# Reading a nanobody interface on a response regulator

## The starting design

The starting design is a 120-residue nanobody directed at a response regulator transcription factor from a Chloroflexota bacterium.

Target, possibly one domain of the protein: MNNVVKKILIAEDESTLVLTLKYNLEREGYAVVIATDGEAAVATAHETRPDLIVLDVMMPRLSGIEVCRILRKEIDVPILILSARADETEKAQGLEAGANDYVIKPFGMSQLMTRIRSLLGPSEHVPPADH

Starting nanobody: EVQLVESGGGLVQAGGSLRLSCAASGFTFPIPLMTWYRQAPGKEREWVAAILISGSASYADSVKGRFTISRDNSKNTVYLQMNSLKPEDTAVYYCNVYARTAEGTYPSYWGQGTQVTVSS

Here is the predicted structure of the unmutated complex.
């Protein structure tokens, strides 16, 4: 059985949220790396090669949407964007930049973990092909 | 092996409607995001609308209120209902997905496109 630990990059500058996300992701069995601004997020994604990236929209240096655009030119890992508000323009920009999911704060932690699991390792079971 | 096939394009008068479909086949994992793009002659490809596996949708400003994106996850198919069509909507419409590989990455895949022509 392959027991490779999946690595998640958290790109978030708010320290309480970073600690909360880190705690919950580690409890789910993931390794966590952290970046606290947009330029660090790009560098850390390249250096550590995470299996999934969580990007807050609001970060110093580069926004999470700008980070997403840059990374999509270089990497294909799933990207989930976190946003503080239900702004339709912001959501459109994030999805246009290539994000695989978009979540509005505040969020249920169990719902977020479910979305992350879905992006990282969907079911081994192949869906039925017939009707 | 993997394939995206758009359909439903055609010629329609301004003010008319068309419904586009894009069927995704050969993908073994759920597709988290399905997107419509369009490209008019001599212009850059333009993002039109996208829909997440949850059903959450988003639209370009130029099509809000006129176009509706939807998906049927059981058929891996995305739809674009286009109402109140304008000559400016004339383009080849492309389906795009980010889909998981066996290695766990989500590269981008494109269909061949379907022509939409809106006459005045």
């Amino acid at each position: 059985m392959n027991n490779v630990v999946k690595k998640i990059l958290i790109a978030e500058d708010e320290s309480t949220l970073v600690l909360t996300l880190k705690y919950n992701l580690e409890r789910e069995g993931y390794a966590v790396v952290i970046a606290t601004d947009g330029e660090a997020a790009v560098a850390t994604a390249h250096e550590t090669r995470p299996d999934l990236i969580v990007l807050d929209v609001m970060m110093p240096r580069l926004s999470g949407i700008e980070v997403c655009r840059i990374l999509r030119k270089e990497i294909d890992v799933p990207i989930l964007i976190l946003s503080a508000r239900a702004d339709e323009t912001e959501k459109a920009q994030g999805l246009e930049a290539g994000a695989n999911d978009y979540v509005i704060k505040p969020f249920g932690m169990s719902q977020l973990m479910t979305r992350i699991r879905s992006l990282l390792g969907p079911s081994e079971h192949v869906p039925p092909a017939d009707h | 092996e993997v394939q995206l096939v758009e359909s439903g394009g055609g010629l329609v008068q301004a003010g008319g409607s068309l419904r586009l479909s894009c069927a995704a086949s050969g993908f073994t994992f759920p597709i988290p995001l399905m997107t419509w793009y369009r490209q008019a002659p001599g212009k850059e490809r333009e993002w039109v609308a996208a829909i997440l596996i949850s059903g959450s949708a988003s639209y370009a400003d130029s099509v809000k209120g006129r176009f509706t994106i939807s998906r049927d996850n059981s058929k891996n198919t995305v739809y674009l209902q286009m109402n109140s069509l304008k000559p400016e909507d004339t383009a080849v419409y492309y389906c795009n997905v980010y889909a998981r590989t066996a290695e766990g990455t989500y590269p981008s895949y494109w269909g061949q496109g379907t022509q939409v022509t809106v006459s005045s």

The structures and outcomes described here come from computation: they are plausible predictions that no measurement has verified. Numbering is sequential along each chain, not by an antibody scheme.

The binder's W47, A50 and S58 lie against the target helix bearing A92, L95 and E96, while binder S56 hydrogen-bonds to K91. In CDR1, F29, P32 and L33 meet target P122, L119 and L95, respectively. CDR3 reaches target R72, D76, P78 and the backbone of L119 and L120.

Each mutant is made from, and compared with, the incumbent, the best design so far. Edits always refer to binder residues.

## CDR2 and CDR1 along the helix

Problem: Does Y59→S in CDR2 compromise binding relative to the incumbent?

Solution: No, it is a large predicted improvement, and this mutant becomes the incumbent. Tyrosine and serine both only graze target A92, so the contacts do not explain the gain.

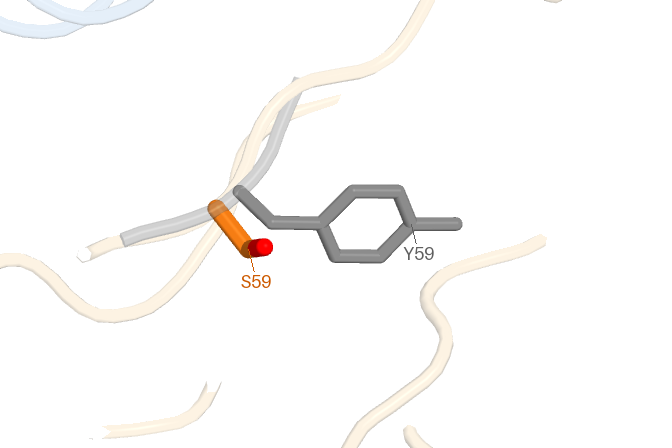
Y59→S, with no target residue near enough to draw; close-ups show old side chains in gray, new ones in orange and target residues in blue. Here and below, any dashes link polar atoms that lie close in one sampled model; a bond that most other predictions lack is treated as absent in the text.

Problem: Assess whether L33→I in CDR1, with P107→R in CDR3, damages binding.

Solution: It does; predicted binding suffers badly, and the incumbent stays. L33 rests against target G98 and P107 skims D76, whereas the mutant cannot be placed reliably. Altered branching at 33 or the bulky charge at 107 could be responsible.

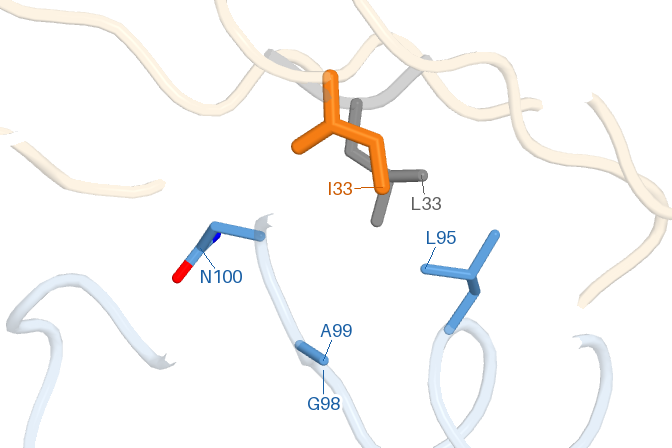
L33→I beside target L95, G98, A99 and N100.

Problem: How should A50→L in CDR2 rank against the incumbent?

Solution: Far below it in predicted binding, so A50 stays. Alanine's methyl group sits against target L95, and with leucine no dependable pose emerges. There is probably no room for a larger side chain.

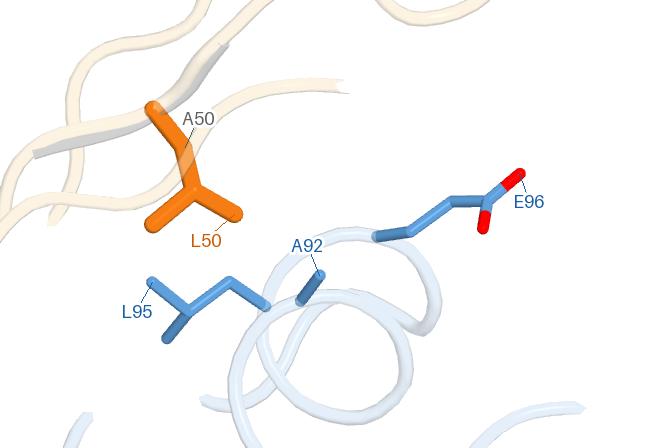
A50→L, laid onto the earlier pose, with target A92, L95 and E96.

## CDR3 and CDR1 at the target's loops

Problem: Is complex formation favoured or disfavoured by Y106→F in CDR3?

Solution: Favoured, the model predicts, and F106 is carried forward. Tyrosine touches target P78 and L119 and hydrogen-bonds to the backbones of D76 and L119. Phenylalanine gives up those bonds and nestles against V77, P78 and N100, suggesting that this spot prefers a purely nonpolar ring. Elsewhere, binder W47 gains target L95, S58 bonds to A92's backbone, Y98 trades G98 for D76, and L52 leaves L95 and D101.

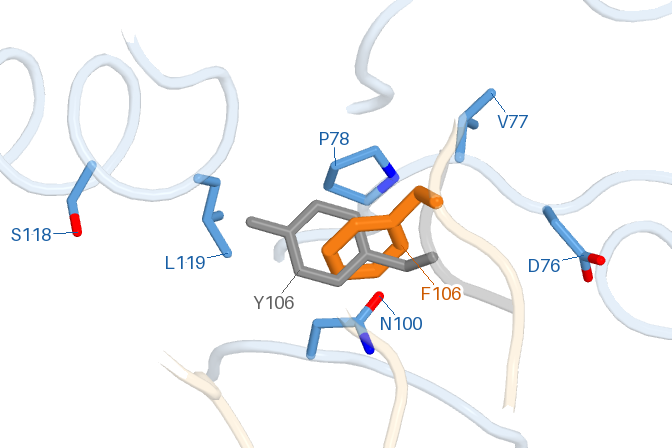
Y106→F among target D76, V77, P78, N100 and L119.

Problem: With P30→L in CDR1, does the binder still hold onto the target as well?

Solution: No, its predicted hold is much weaker, and P30 stays. Proline has no lasting target contact, and leucine only brushes S118. Binder Y98 loses target D76 while L52 regains L95 and D101, but these shifts offer no clear explanation.

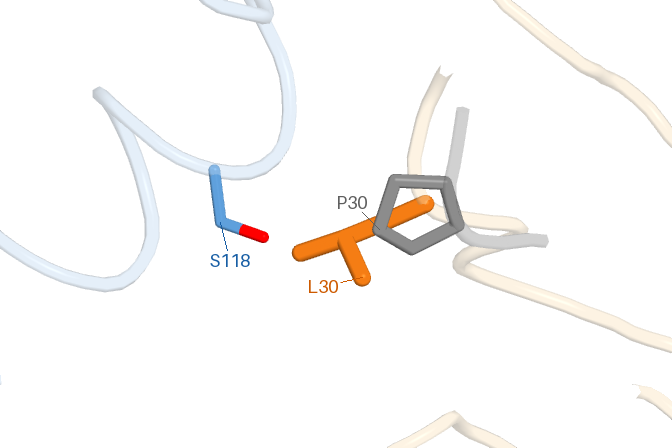
P30→L near target S118.

Problem: Does R100→Y in CDR3 compromise binding?

Solution: Yes, severely in the prediction, so R100 stays. Arginine lies along target L120 and G121 and bonds to L120's backbone, despite the like charge of K6 nearby. Tyrosine keeps those contacts and adds P78 and P122, but binder S58 loses its bond to A92. The stiff ring may shift the whole binder unfavourably.

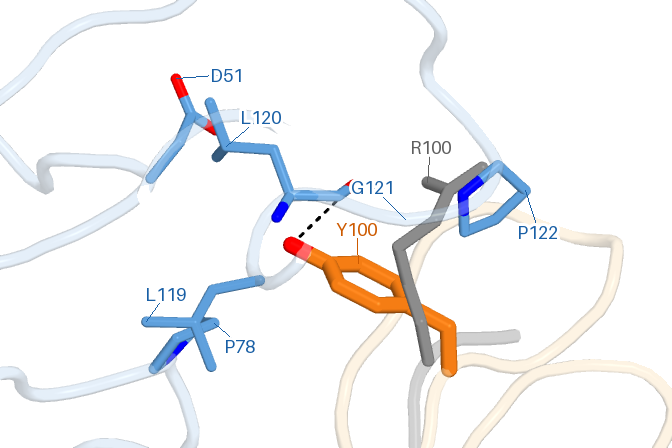
R100→Y with target P78, L120, G121 and P122.

Problem: Assess whether Y98→L in CDR3 damages binding.

Solution: It does; computed binding falls sharply, and the edit is dropped. Tyrosine reaches target R72 and D76, while leucine meets G98 instead. Binder P32 and L52 gain contacts, but W47 loses target L95 and F106 loses V77, so the cost may lie in how the binder resettles.

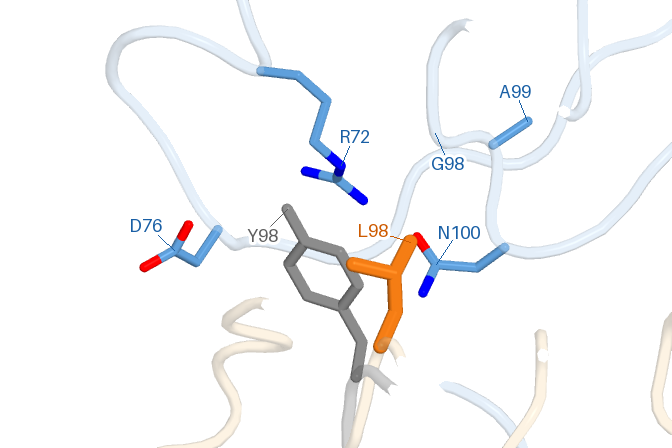
Y98→L with target R72, D76 and G98.

Problem: How should F106→L with P107→L, both in CDR3, rank against the incumbent?

Solution: Far below it, by prediction, and neither edit is kept. F106's fit against target V77, P78 and N100 and P107's faint touch on D76 give way to an uncertain pose. Losing the flat ring, proline's rigidity or both could explain this.

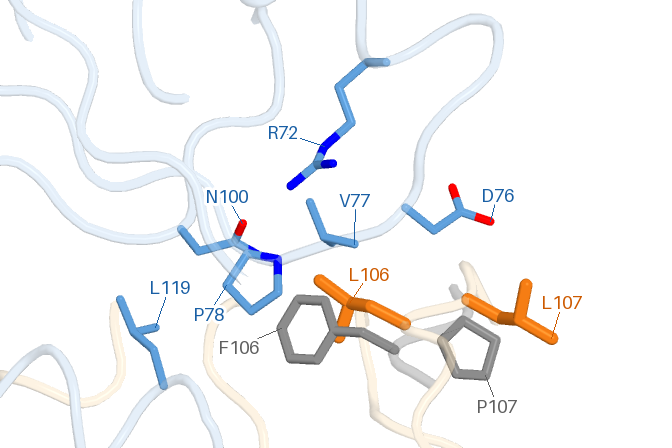
F106→L and P107→L near target D76, V77, P78 and N100.

## CDR2 beside target K91

Problem: Is complex formation favoured or disfavoured by S56→Y?

Solution: Strongly disfavoured in the model, so S56 stays. Serine hydrogen-bonds to target K91, while the tyrosine mutant finds no convincing placement. Its hydroxyl, at the far end of a large ring, probably cannot take over that short-range role.

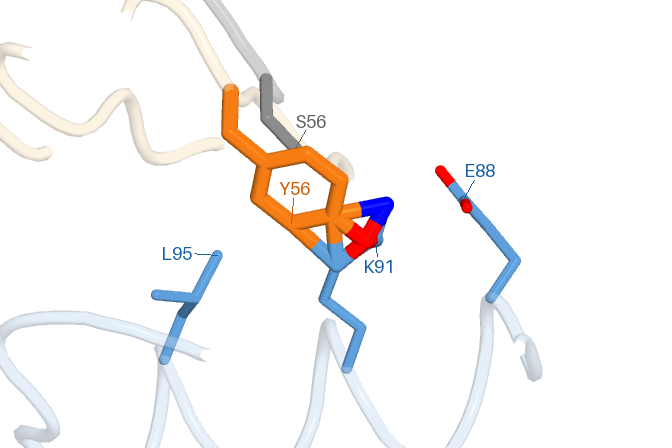
S56→Y beside target E88, K91 and L95.

Problem: With A57→S, does the binder hold on as well as before?

Solution: Yes, about as well by prediction, and the incumbent is unchanged. Position 57 bonds to target K91 through its backbone, which either residue can supply. Binder S58 also picks up contact with K91, without evident benefit.

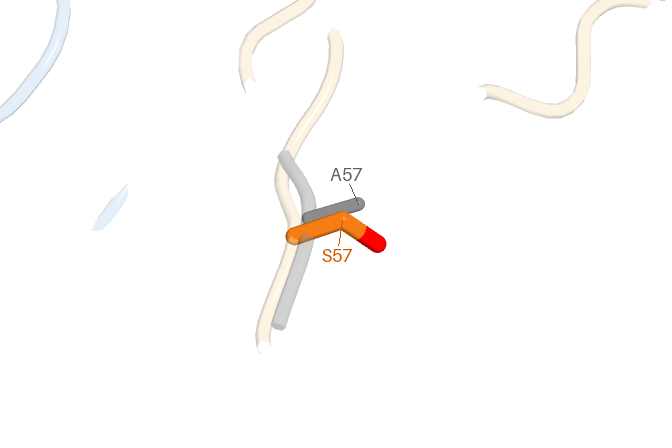
A57→S, with no target residue near enough to draw.

## Around target N100

Problem: Does Y98→T in CDR3 compromise binding?

Solution: Yes, predicted binding is weaker, and Y98 stays. Threonine gives up target R72 and D76 for a glancing contact with N100. As with leucine here, binder W47 loses target L95, hinting that branched replacements disturb the wider fit.

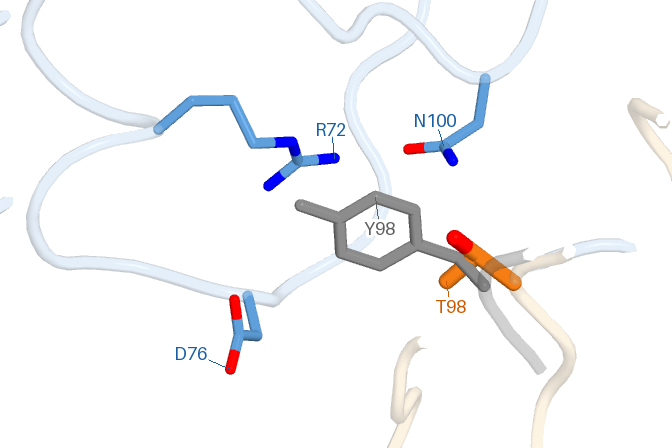
Y98→T with target R72, D76 and N100.

Problem: Assess whether L33→N in CDR1 damages binding.

Solution: It doesn't; predicted binding improves, and N33 joins the incumbent. Leucine leans on target L95, whereas asparagine touches and hydrogen-bonds to N100, a natural partner for its amide. Binder P32 also reaches N100 and L52 returns to L95 and D101, plausibly offsetting the loss of S58's bond to A92.

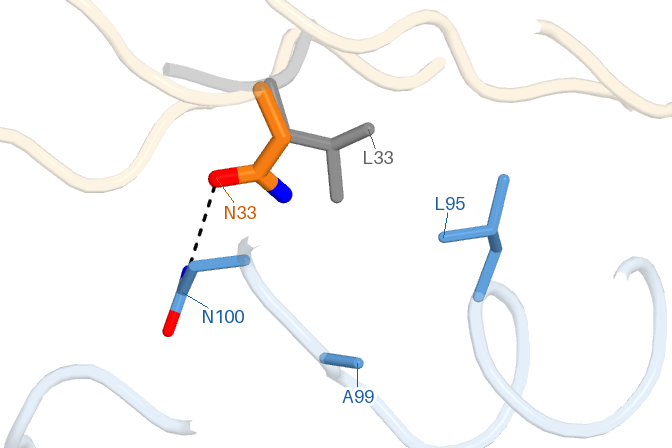
L33→N with target L95, A99 and N100.

Problem: How should F106→Y in CDR3 rank against the incumbent?

Solution: Far below it in predicted binding, so F106 stays. Tyrosine restores the hydrogen bonds to the backbones of target D76 and L119 and keeps P78, but abandons V77 and N100. The hydroxyl appears to draw the ring out of its better seat.

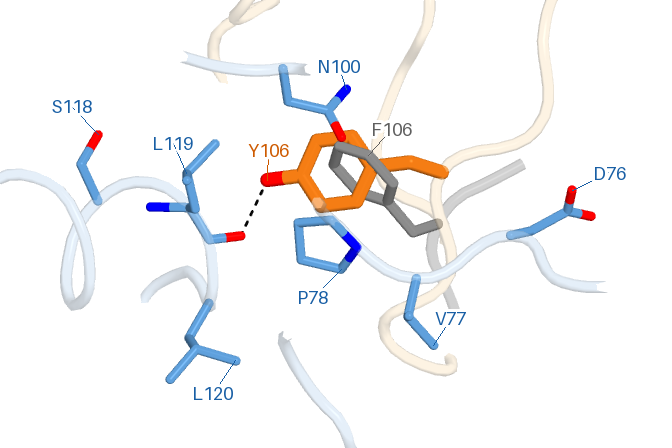
F106→Y among target D76, V77, P78, N100 and L119.

## CDR2 facing target A92

Problem: Is complex formation favoured or disfavoured by S58→N?

Solution: Heavily disfavoured, according to the model, and S58 stays. Serine fits against target A92, but asparagine leaves the pose unresolved. Its larger side chain may crowd the helix.

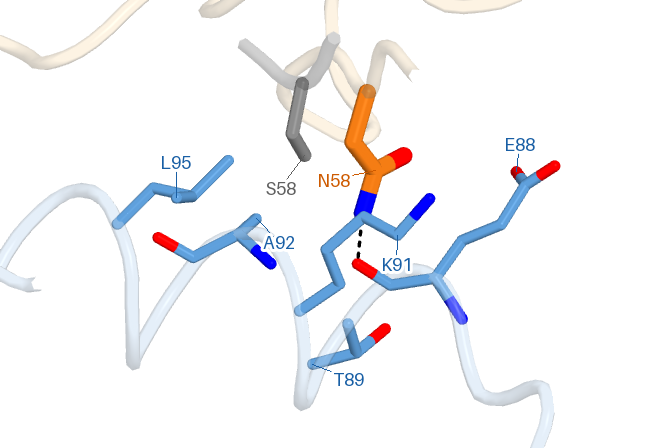
S58→N beside target E88, K91, A92 and L95.

Problem: With S56→P and S58→E together, does the binder hold on as well?

Solution: No, it is expected to hold far less well, and both edits are discarded. No trustworthy pose remains. Proline removes the hydroxyl available to target K91, while glutamate brings bulk and charge beside A92; either could suffice.

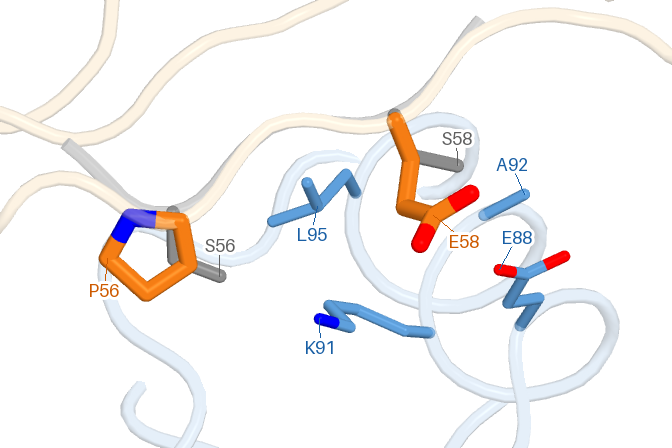
S56→P and S58→E beside target E88, K91, A92 and L95.

## Across the three binder loops

Problem: Does F106→S in CDR3 compromise binding?

Solution: Yes, the predicted loss is large, and F106 stays. The ring covers target D76, V77, P78 and N100, and without it the model cannot settle on a pose. Serine is probably too small and polar to fill that space.

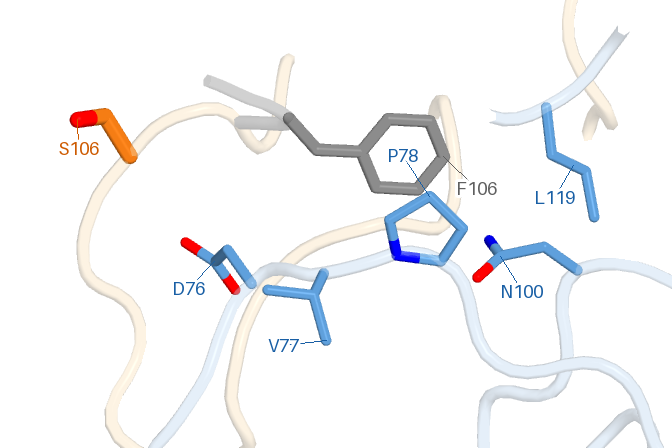
F106→S, laid onto the earlier pose, with target D76, V77, P78 and N100.

Problem: Assess whether P30→L in CDR1 damages binding now that the incumbent carries N33.

Solution: It doesn't; predicted binding is about stable, though the edit is not adopted. Leucine now rests on target S118, where proline has no consistent contact. Its earlier cost therefore seems to depend on the surrounding design.

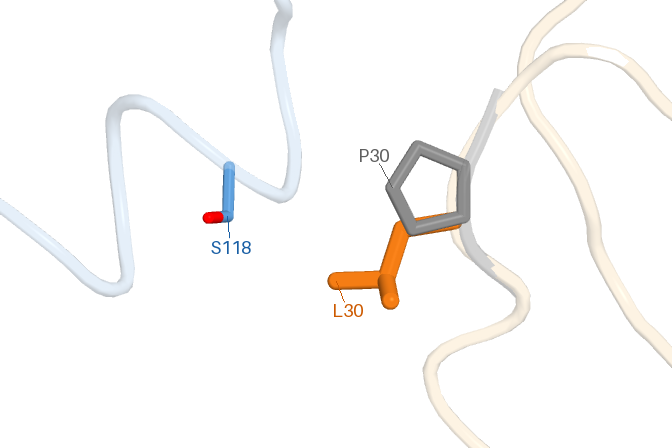
P30→L near target S118.

Problem: How should S58→G in CDR2 with Y98→A in CDR3 rank against the incumbent?

Solution: Above it in predicted binding, and both edits are kept. Serine's contact with target A92 becomes glycine's light touch on A92 and L95, while alanine gives up R72 and D76 with no steady replacement. Smaller residues may ease the approach, but the contacts do not show this, and neither edit can be credited alone.

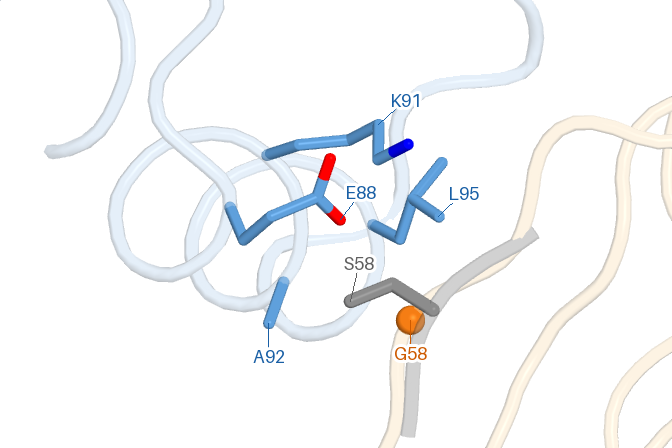
S58→G beside target E88, K91, A92 and L95.

## What the target wants

The best design overall carries L33→N, S58→G, Y59→S, Y98→A and Y106→F. It is predicted to bind far better than the start, with a confidently modelled interface.

Final nanobody: EVQLVESGGGLVQAGGSLRLSCAASGFTFPIPNMTWYRQAPGKEREWVAAILISGSAGSADSVKGRFTISRDNSKNTVYLQMNSLKPEDTAVYYCNVAARTAEGTFPSYWGQGTQVTVSS

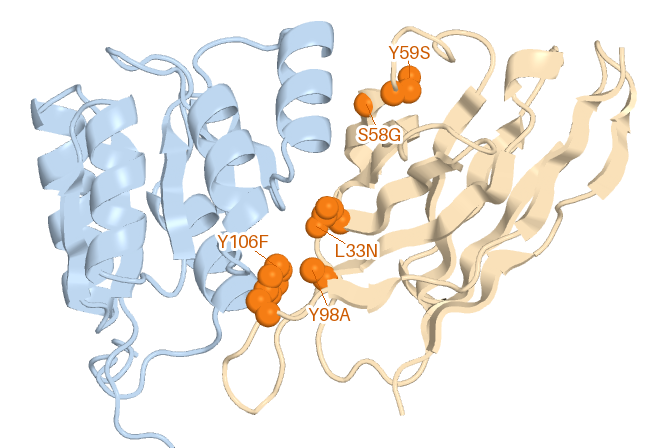
The final complex, with the target pale blue, the binder pale orange and side chains that differ from the start as orange spheres.

Along the target's K91–E96 helix, the predictions favour a close fit. Binder W47, A50 and L52 surround L95 with nonpolar surface, while S56 and the backbone at 57 bond to K91. They favour small residues at 50, 56 and 58, and serine over tyrosine at 59, for reasons unclear.

At the target's loops, they favour phenylalanine at binder 106 against V77, P78 and N100, and a hydrogen-bonding amide at 33 facing N100, with P32 alongside. Binder R100 lies along L120 and G121, finally bonding to S118's backbone. Binder 98 needs no steady contact, at least as alanine paired with G58.

The predictions argue against added bulk facing the helix, tyrosine at binder 100, tyrosine or serine at 106, and leucine or threonine at 98. Replacing P107 fares poorly too, though only paired edits test it. Throughout, they favour side chains that fit their surroundings over those that merely add contacts.